User: Which surface does this 84-residue minibinder cover on its target, a large polyvalent protein-associated domain-containing protein?

Target: MSVLDHDIKFRYQLLDRMRQDVGYCIRLIRNDKEENRKGDYTFLLNNHLWGGQEDHFKTMIDIWNSFSEEEKPEWYSLQQLNHDKAELEEISGMTLG

Starting binder: SNLSEEEIEKVAEEIFEELKETPREEFVEIVRDILRENGFPEEDIEDIVKEVVNAYESSTERPEYTPEDIFQNIKLAIQLFALQ

In silico complex, binder last:
């Protein structure tokens, strides 16, 4: 059973949580860089992203695309999703799925 | 797995209540034991344990998350991997 087989309430809840996890990773890495550290963020991302660093954004995109226009949540957007992904890739130095 | 949403919710509640009383170094073993006792397939157990412990630890670090938020994160982690 894939994430897309779950009802819409589950998909809203999961997407909301997944975007918050991304925000948290961004905060952690930015705080680490403010302390002038150069880190390898592989373990941080694997510990905080669902399905690890390679599947998290793919899953978020799949959920987003599963919504009809009327179902799309007001609290997020594809533009915001893409911005969050690009930001995390930039500050972590990693390519994310 | 064929566990119902209600059964998954009860497992998530049991995990949440146990982890609040458990030293961090015992989290993995406690979650594993609870999943086994509730009939989760052995092939899935380590993946579910990883995501549940990560969900709990990441959530408890965030002051904006209520206990209900933490419970829901544990539930989501179980639902995602156990229902696939």
């Amino acid at each position: 059973m894939s994430v897309l087989d779950h009802d819409i309430k589950f998909r809203y809840q999961l997407l909301d949580r997944m975007r918050q996890d991304v925000g948290y990773c961004i905060r952690l890495i930015r705080n680490d860089k403010e302390e002038n550290r150069k880190g390898d963020y592989t373990f941080l991302l694997n510990n905080h992203l669902w399905g690890g660093q390679e599947d998290h954004f793919k899953t978020m995109i799949d959920i987003w695309n599963s919504f009809s226009e009327e179902e799309k949540p007001e609290w997020y957007s594809l533009q915001q999703l893409n911005h969050d992904k690009a930001e995390l890739e930039e500050i972590s130095g990693m390519t994310l799925g | 797995s064929n566990l119902s949403e209600e059964e998954i919710e009860k497992v998530a509640e049991e995990i949440f209540e146990e982890l609040k009383e458990t030293p961090r170094e015992e989290f993995v073993e406690i979650v594993r034991d609870i999943l086994r006792e509730n009939g989760f397939p052995e092939e899935d157990i380590e993946d579910i344990v990883k995501e549940v412990v990560n969900a709990y630890e990441s959530s408890t670090e965030r002051p904006e998350y209520t206990p209900e938020d933490i419970f829901q994160n544990i539930k989501l982690a179980i639902q995602l991997f156990a229902l696939q």

Advisor: It covers a mostly helical face. The binder's fourth helix lies across a hydrophobic patch formed by target V3, F10 and W50, while its third helix and the following loop meet a more polar area around target R17, D21, Y24 and H48. All structures and binding effects here are computed, and none has been checked by experiment. Each mutant alters the template, meaning the best binder so far.

User: Characterise the binding outcome of L80->F.

Advisor: Greatly impaired binding is predicted. In the template, L80 of the fourth helix rests against target V3 and W50. The larger ring may fit poorly in this setting, but the mutant has no reliable placement to confirm that.

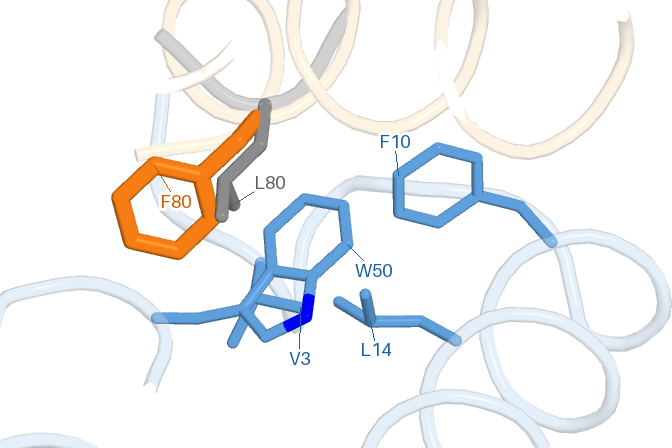
L80->F laid onto the template's pose, with the old side chain gray, the new one orange, and target V3, F10, L14 and W50 blue. In every panel, a dashed line is a polar contact in that particular model; some don't hold up in repeat predictions, and the text doesn't count them.

User: Does E61->Y with R62->K weaken or strengthen the binder's grip?

Advisor: It weakens the predicted grip sharply. Binder E61, in the third helix, hydrogen-bonds to target Y24, while loop residue R62 touches that ring and forms a salt bridge with target D21. Lysine keeps the charge, yet the pair leaves the binding mode uncertain.

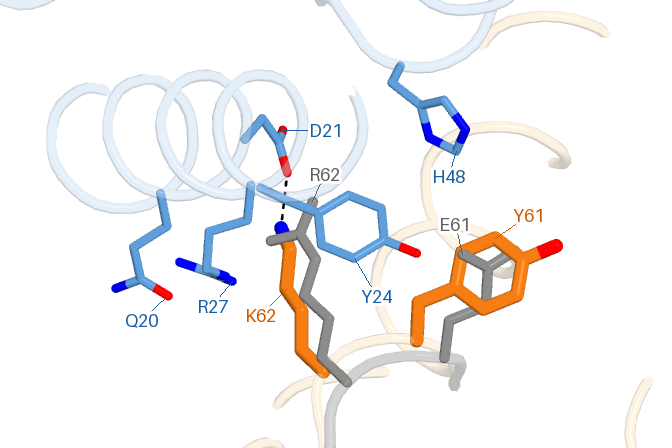
E61->Y and R62->K beside target D21, Y24 and H48.

User: Is the L80->W mutant a poorer binder than the template?

Advisor: Yes, it is predicted to be poorer. Tryptophan is much bulkier than the leucine that meets target V3 and W50, so crowding is plausible, though its own contacts are unresolved.

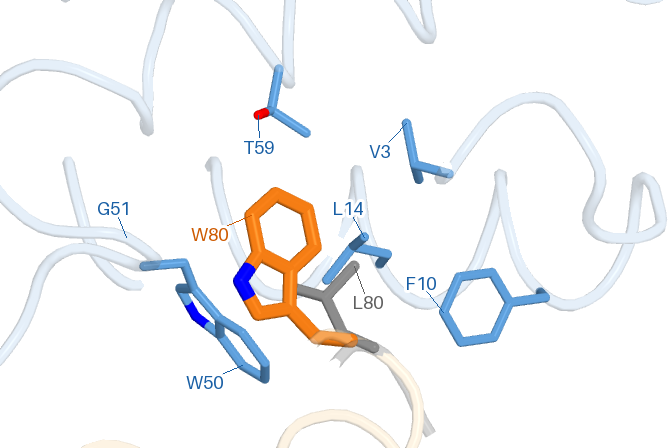
L80->W near target V3, F10, L14 and W50.

User: Characterise the effect of N73->R.

Advisor: Predicted binding falls steeply. Binder N73, in the fourth helix, lies against target R17 and hydrogen-bonds to it. No dependable complex emerges with arginine, which may be repelled by that neighbouring positive charge.

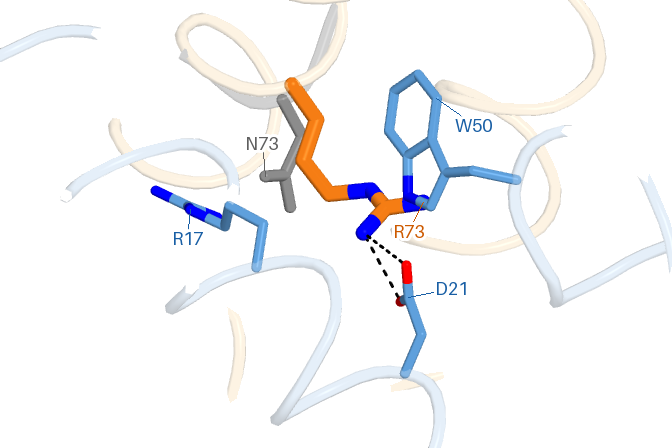
N73->R with target R17, D21 and W50.

User: Does R62->Q loosen or tighten the grip?

Advisor: It is expected to loosen it. Neutral glutamine cannot reproduce arginine's salt bridge to target D21, which suggests that the charge pairing matters, although where this mutant sits is unclear.

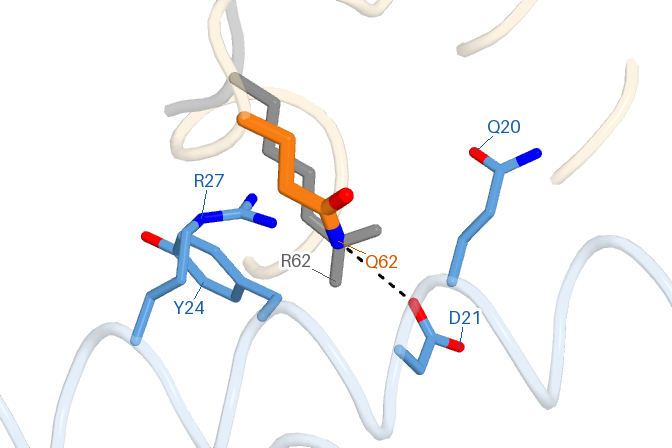
R62->Q beside target Q20, D21, Y24 and R27.

User: Is the mutant with E61->M and R62->W poorer than the template?

Advisor: Yes, far poorer in the predictions, with no settled position on the target. Two largely hydrophobic side chains replace the charged ones that bond to target Y24 and D21, probably leaving those polar groups without good partners.

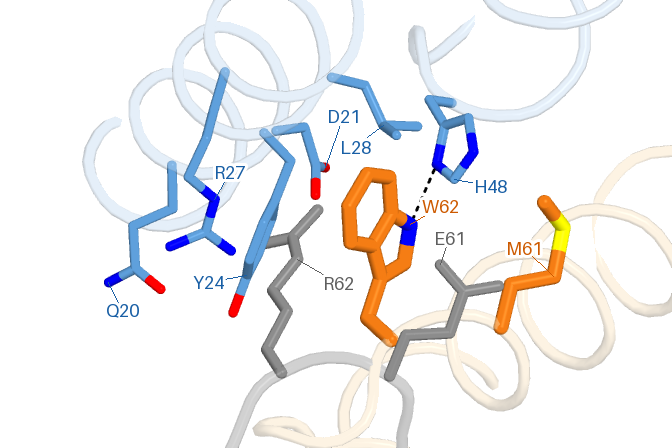
E61->M and R62->W near target D21, Y24 and H48.

User: Characterise the binding outcome of A77->V.

Advisor: Greatly improved binding is predicted. Both alanine and valine touch target W50 from the binder's fourth helix. The partner is the same, so the likely gain is a snugger fit of valine's extra methyl groups against the ring. V77 joins the template.

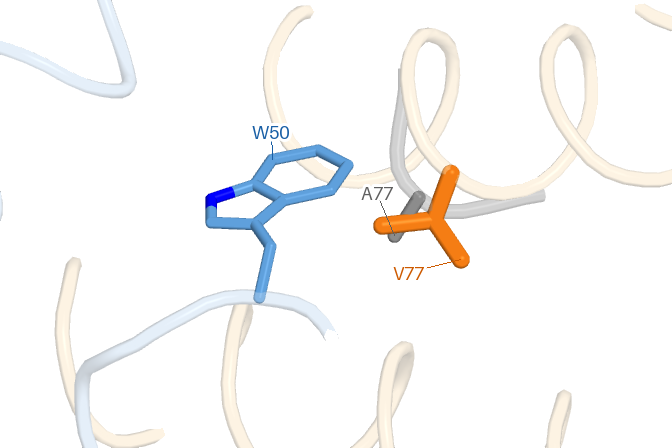
A77->V against target W50.

User: Does L76->S weaken or strengthen the grip?

Advisor: It weakens the modelled grip severely. Binder L76, next to V77, nestles among target F10, Q13 and R17. Small, polar serine presumably cannot fill that space, and the mutant finds no convincing placement.

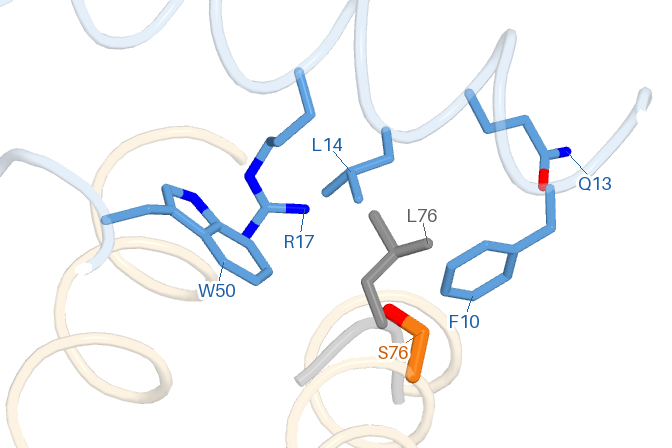
L76->S among target F10, Q13 and R17.

User: Is the mutant combining E61->V, Y65->D and L80->I a poorer binder?

Advisor: Yes, it is predicted to be much poorer. In the template, E61 hydrogen-bonds to target Y24 and H48, loop residue Y65 bonds to target Q20 and leans on R17, and L80 meets target V3 and F10. With the new arrangement uncertain, no single mutation can be blamed.

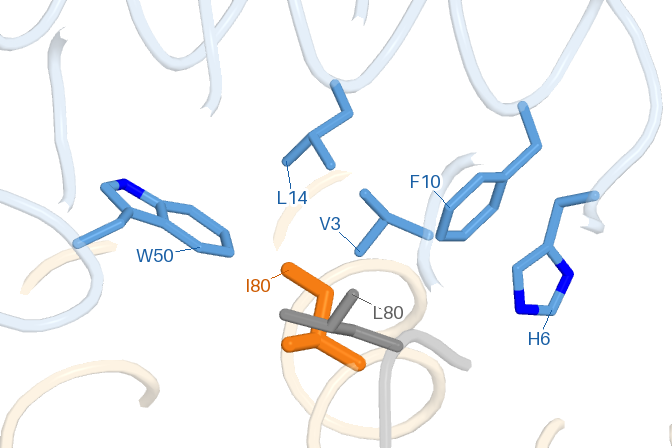
L80->I near target V3, F10 and W50.

User: Characterise the outcome of A55->S with L80->F.

Advisor: Predicted binding improves. Binder A55, in the third helix, has no steady contact, whereas serine hydrogen-bonds to target R17. F80 keeps leucine's contacts with target V3 and F10, also reaches M1, H6 and W50, and adds a backbone hydrogen bond with H6. Binder N73 now bonds to target R17 through backbone, and binder R62 no longer sits close to that like charge.

L80->F alone is unfavourable in the starting binder, so its effect seems to depend on V77, S55 or both. Both mutations enter the template.

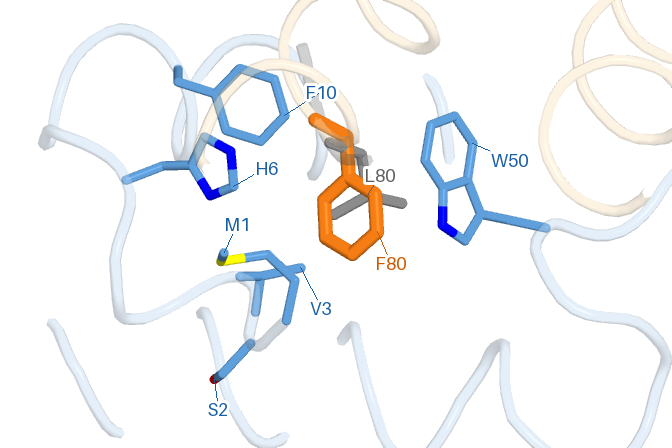
L80->F among target M1, V3, H6, F10 and W50.

User: Does R62->Y weaken or strengthen the hold on the target?

Advisor: It weakens the predicted hold greatly. Tyrosine lies against target R19 and Q20, giving up the D21 salt bridge and Y24 contact. The binder shifts: its S58 leaves target H48, and its E51 trades a bond to target G51 for a salt bridge with R17. The new contacts apparently do not compensate.

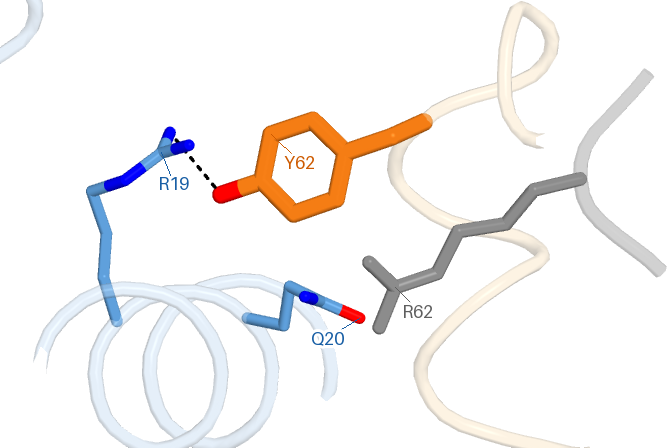
R62->Y with target R19 and Q20, the template laid onto the mutant's pose.

User: Is the mutant with E51->V and Y65->H poorer than the template?

Advisor: Yes, its computed binding is far poorer. Binder E51, in the third helix, hydrogen-bonds to the backbone of target G51, and binder Y65 to target Q20. Valine has no polar tip and histidine is shorter than tyrosine, but without a trustworthy complex the cause stays open.

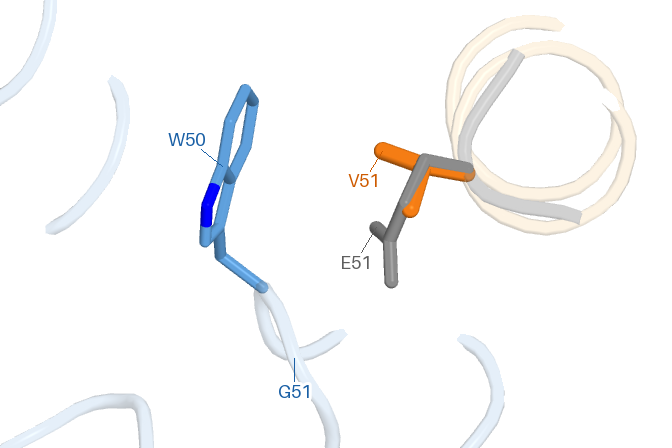
E51->V laid onto the template's pose, near target W50 and G51.

User: Characterise the combination of S58->A, R62->W and Q79->N.

Advisor: Heavily impaired binding is expected, and the geometry is unresolved. Alanine lacks the hydroxyl with which binder S58 can bond to target H48, and tryptophan lacks the charge for target D21. Asparagine shortens binder Q79, which touches target F10 from the fourth helix. Any of these could contribute.

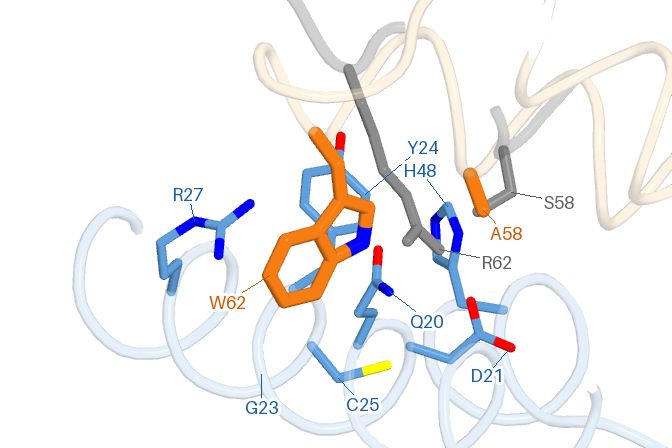
S58->A and R62->W laid onto the template's pose, near target D21, Y24 and H48.

User: Does E61->I loosen or tighten the grip?

Advisor: It loosens the predicted grip drastically. Isoleucine still rests on target Y24, but glutamate's hydrogen bonds to Y24 and H48 are gone. This single mutation suggests that nonpolar contact cannot replace those bonds.

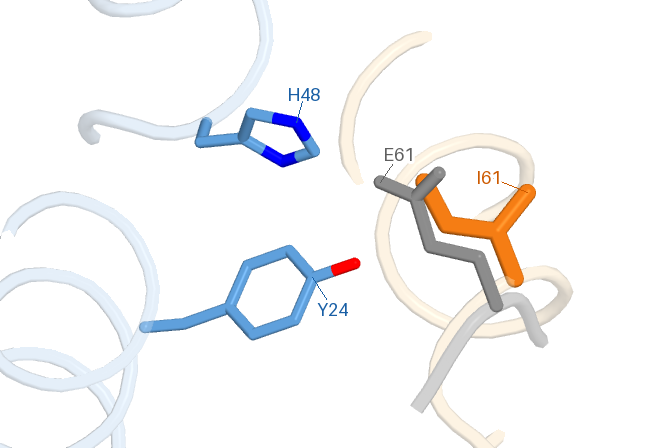
E61->I beside target Y24 and H48.

User: Is the mutant with E61->Q, R62->W and L83->M a poorer binder?

Advisor: Yes, far poorer by prediction, with no clear binding mode. It removes the charges facing target Y24, H48 and D21, and changes the binder's loop residue L83, which touches target M1, D5 and H6. Harm from the lost charges would fit the earlier mutants, but is not isolated here.

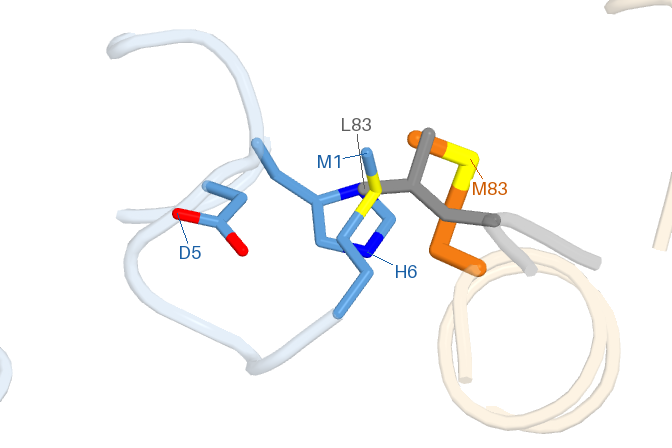
L83->M near target M1, D5 and H6.

User: Characterise the outcome of E61->F, L76->F and F80->L together.

Advisor: Modelled binding is greatly impaired. The binder loses the glutamate that bonds to target Y24 and H48, gains bulk beside target F10, Q13 and R17, and gives up the ring that spans the hydrophobic patch. The resulting contacts are too uncertain to separate these effects.

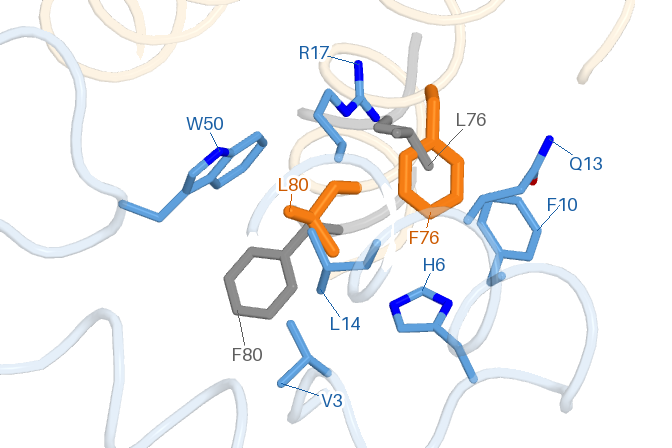
L76->F and F80->L with target V3, F10, Q13, R17 and W50.

User: Do E51->Q, T60->I and L83->P weaken or strengthen the grip?

Advisor: They are predicted to strengthen it. Binder Q51 lies against target W50, replacing glutamate's bond to the target's G51 backbone. Binder position 60, in the third helix, has no steady target contact before or after, and proline drops leucine's contacts with target M1, D5 and H6. These contacts do not readily explain the gain. All three mutations pass into the template.

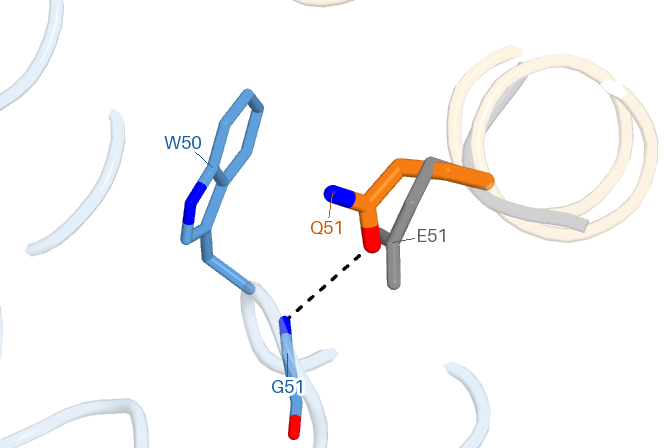
E51->Q beside target W50 and G51.

User: Is the mutant with N73->D and Q79->W poorer than the template?

Advisor: Yes, it is expected to bind far more poorly. Binder N73 touches target R17, while binder Q79 meets target F10 and has a backbone hydrogen bond with H6. Aspartate might seem suited to arginine, and tryptophan to a hydrophobic patch, but the mutant cannot be placed reliably enough to explain the loss.

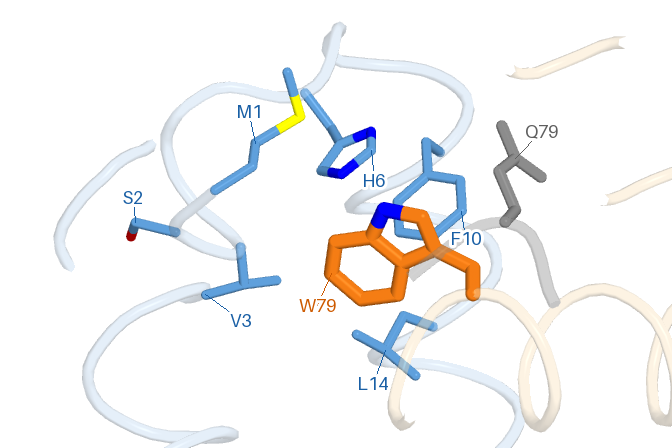
Q79->W near target M1, V3, H6 and F10.

User: Characterise the binding outcome of E61->Q with Y65->F.

Advisor: Predicted binding is much impaired. Binder Q61 only grazes target Y24 and H48, and binder F65 hardly reaches target Q20, where the template makes hydrogen bonds. Binder N73 still bonds to target R17, though no longer through backbone. Both mutations roughly preserve shape, which points to the lost charge, the lost hydroxyl or both.

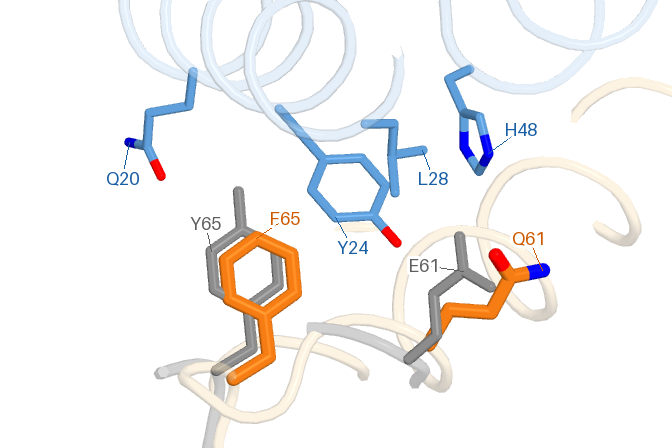
E61->Q and Y65->F with target Q20, Y24 and H48.

User: Which design is best overall?

Advisor: The template carrying E51->Q, A55->S, T60->I, A77->V, L80->F and L83->P, which is predicted to bind far better than the starting binder.

Final binder: SNLSEEEIEKVAEEIFEELKETPREEFVEIVRDILRENGFPEEDIEDIVKQVVNSYESSIERPEYTPEDIFQNIKLVIQFFAPQ

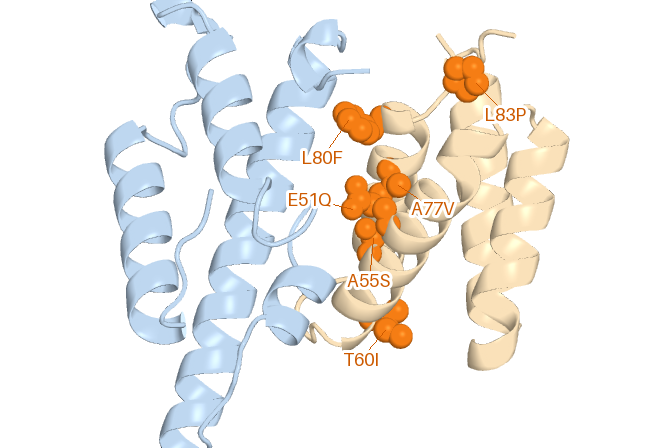
The final complex, with the target pale blue, the binder pale orange and the side chains that differ from the start as orange spheres.

User: What does this target want from a binder?

Advisor: The predictions favour closely fitted hydrophobic side chains on the binder's fourth helix: leucine at 76 against target F10, Q13 and R17, and valine at 77 against target W50, the clearest single gain. Phenylalanine at 80 covers the patch around target V3 and F10, but is favoured only alongside V77 and S55 among these mutants.

On the polar side, they favour glutamate at binder position 61 for target Y24 and H48, and arginine at 62 for target D21. The best design also has hydroxyl-bearing residues at 55, 58 and 65 for target R17, H48 and Q20 respectively, and binder E64 paired with target R27, though their separate contributions are untested.

The changes to avoid, by these predictions, are replacing binder E61 or R62, shrinking L76 to a small polar residue, and putting arginine at 73 opposite target R17.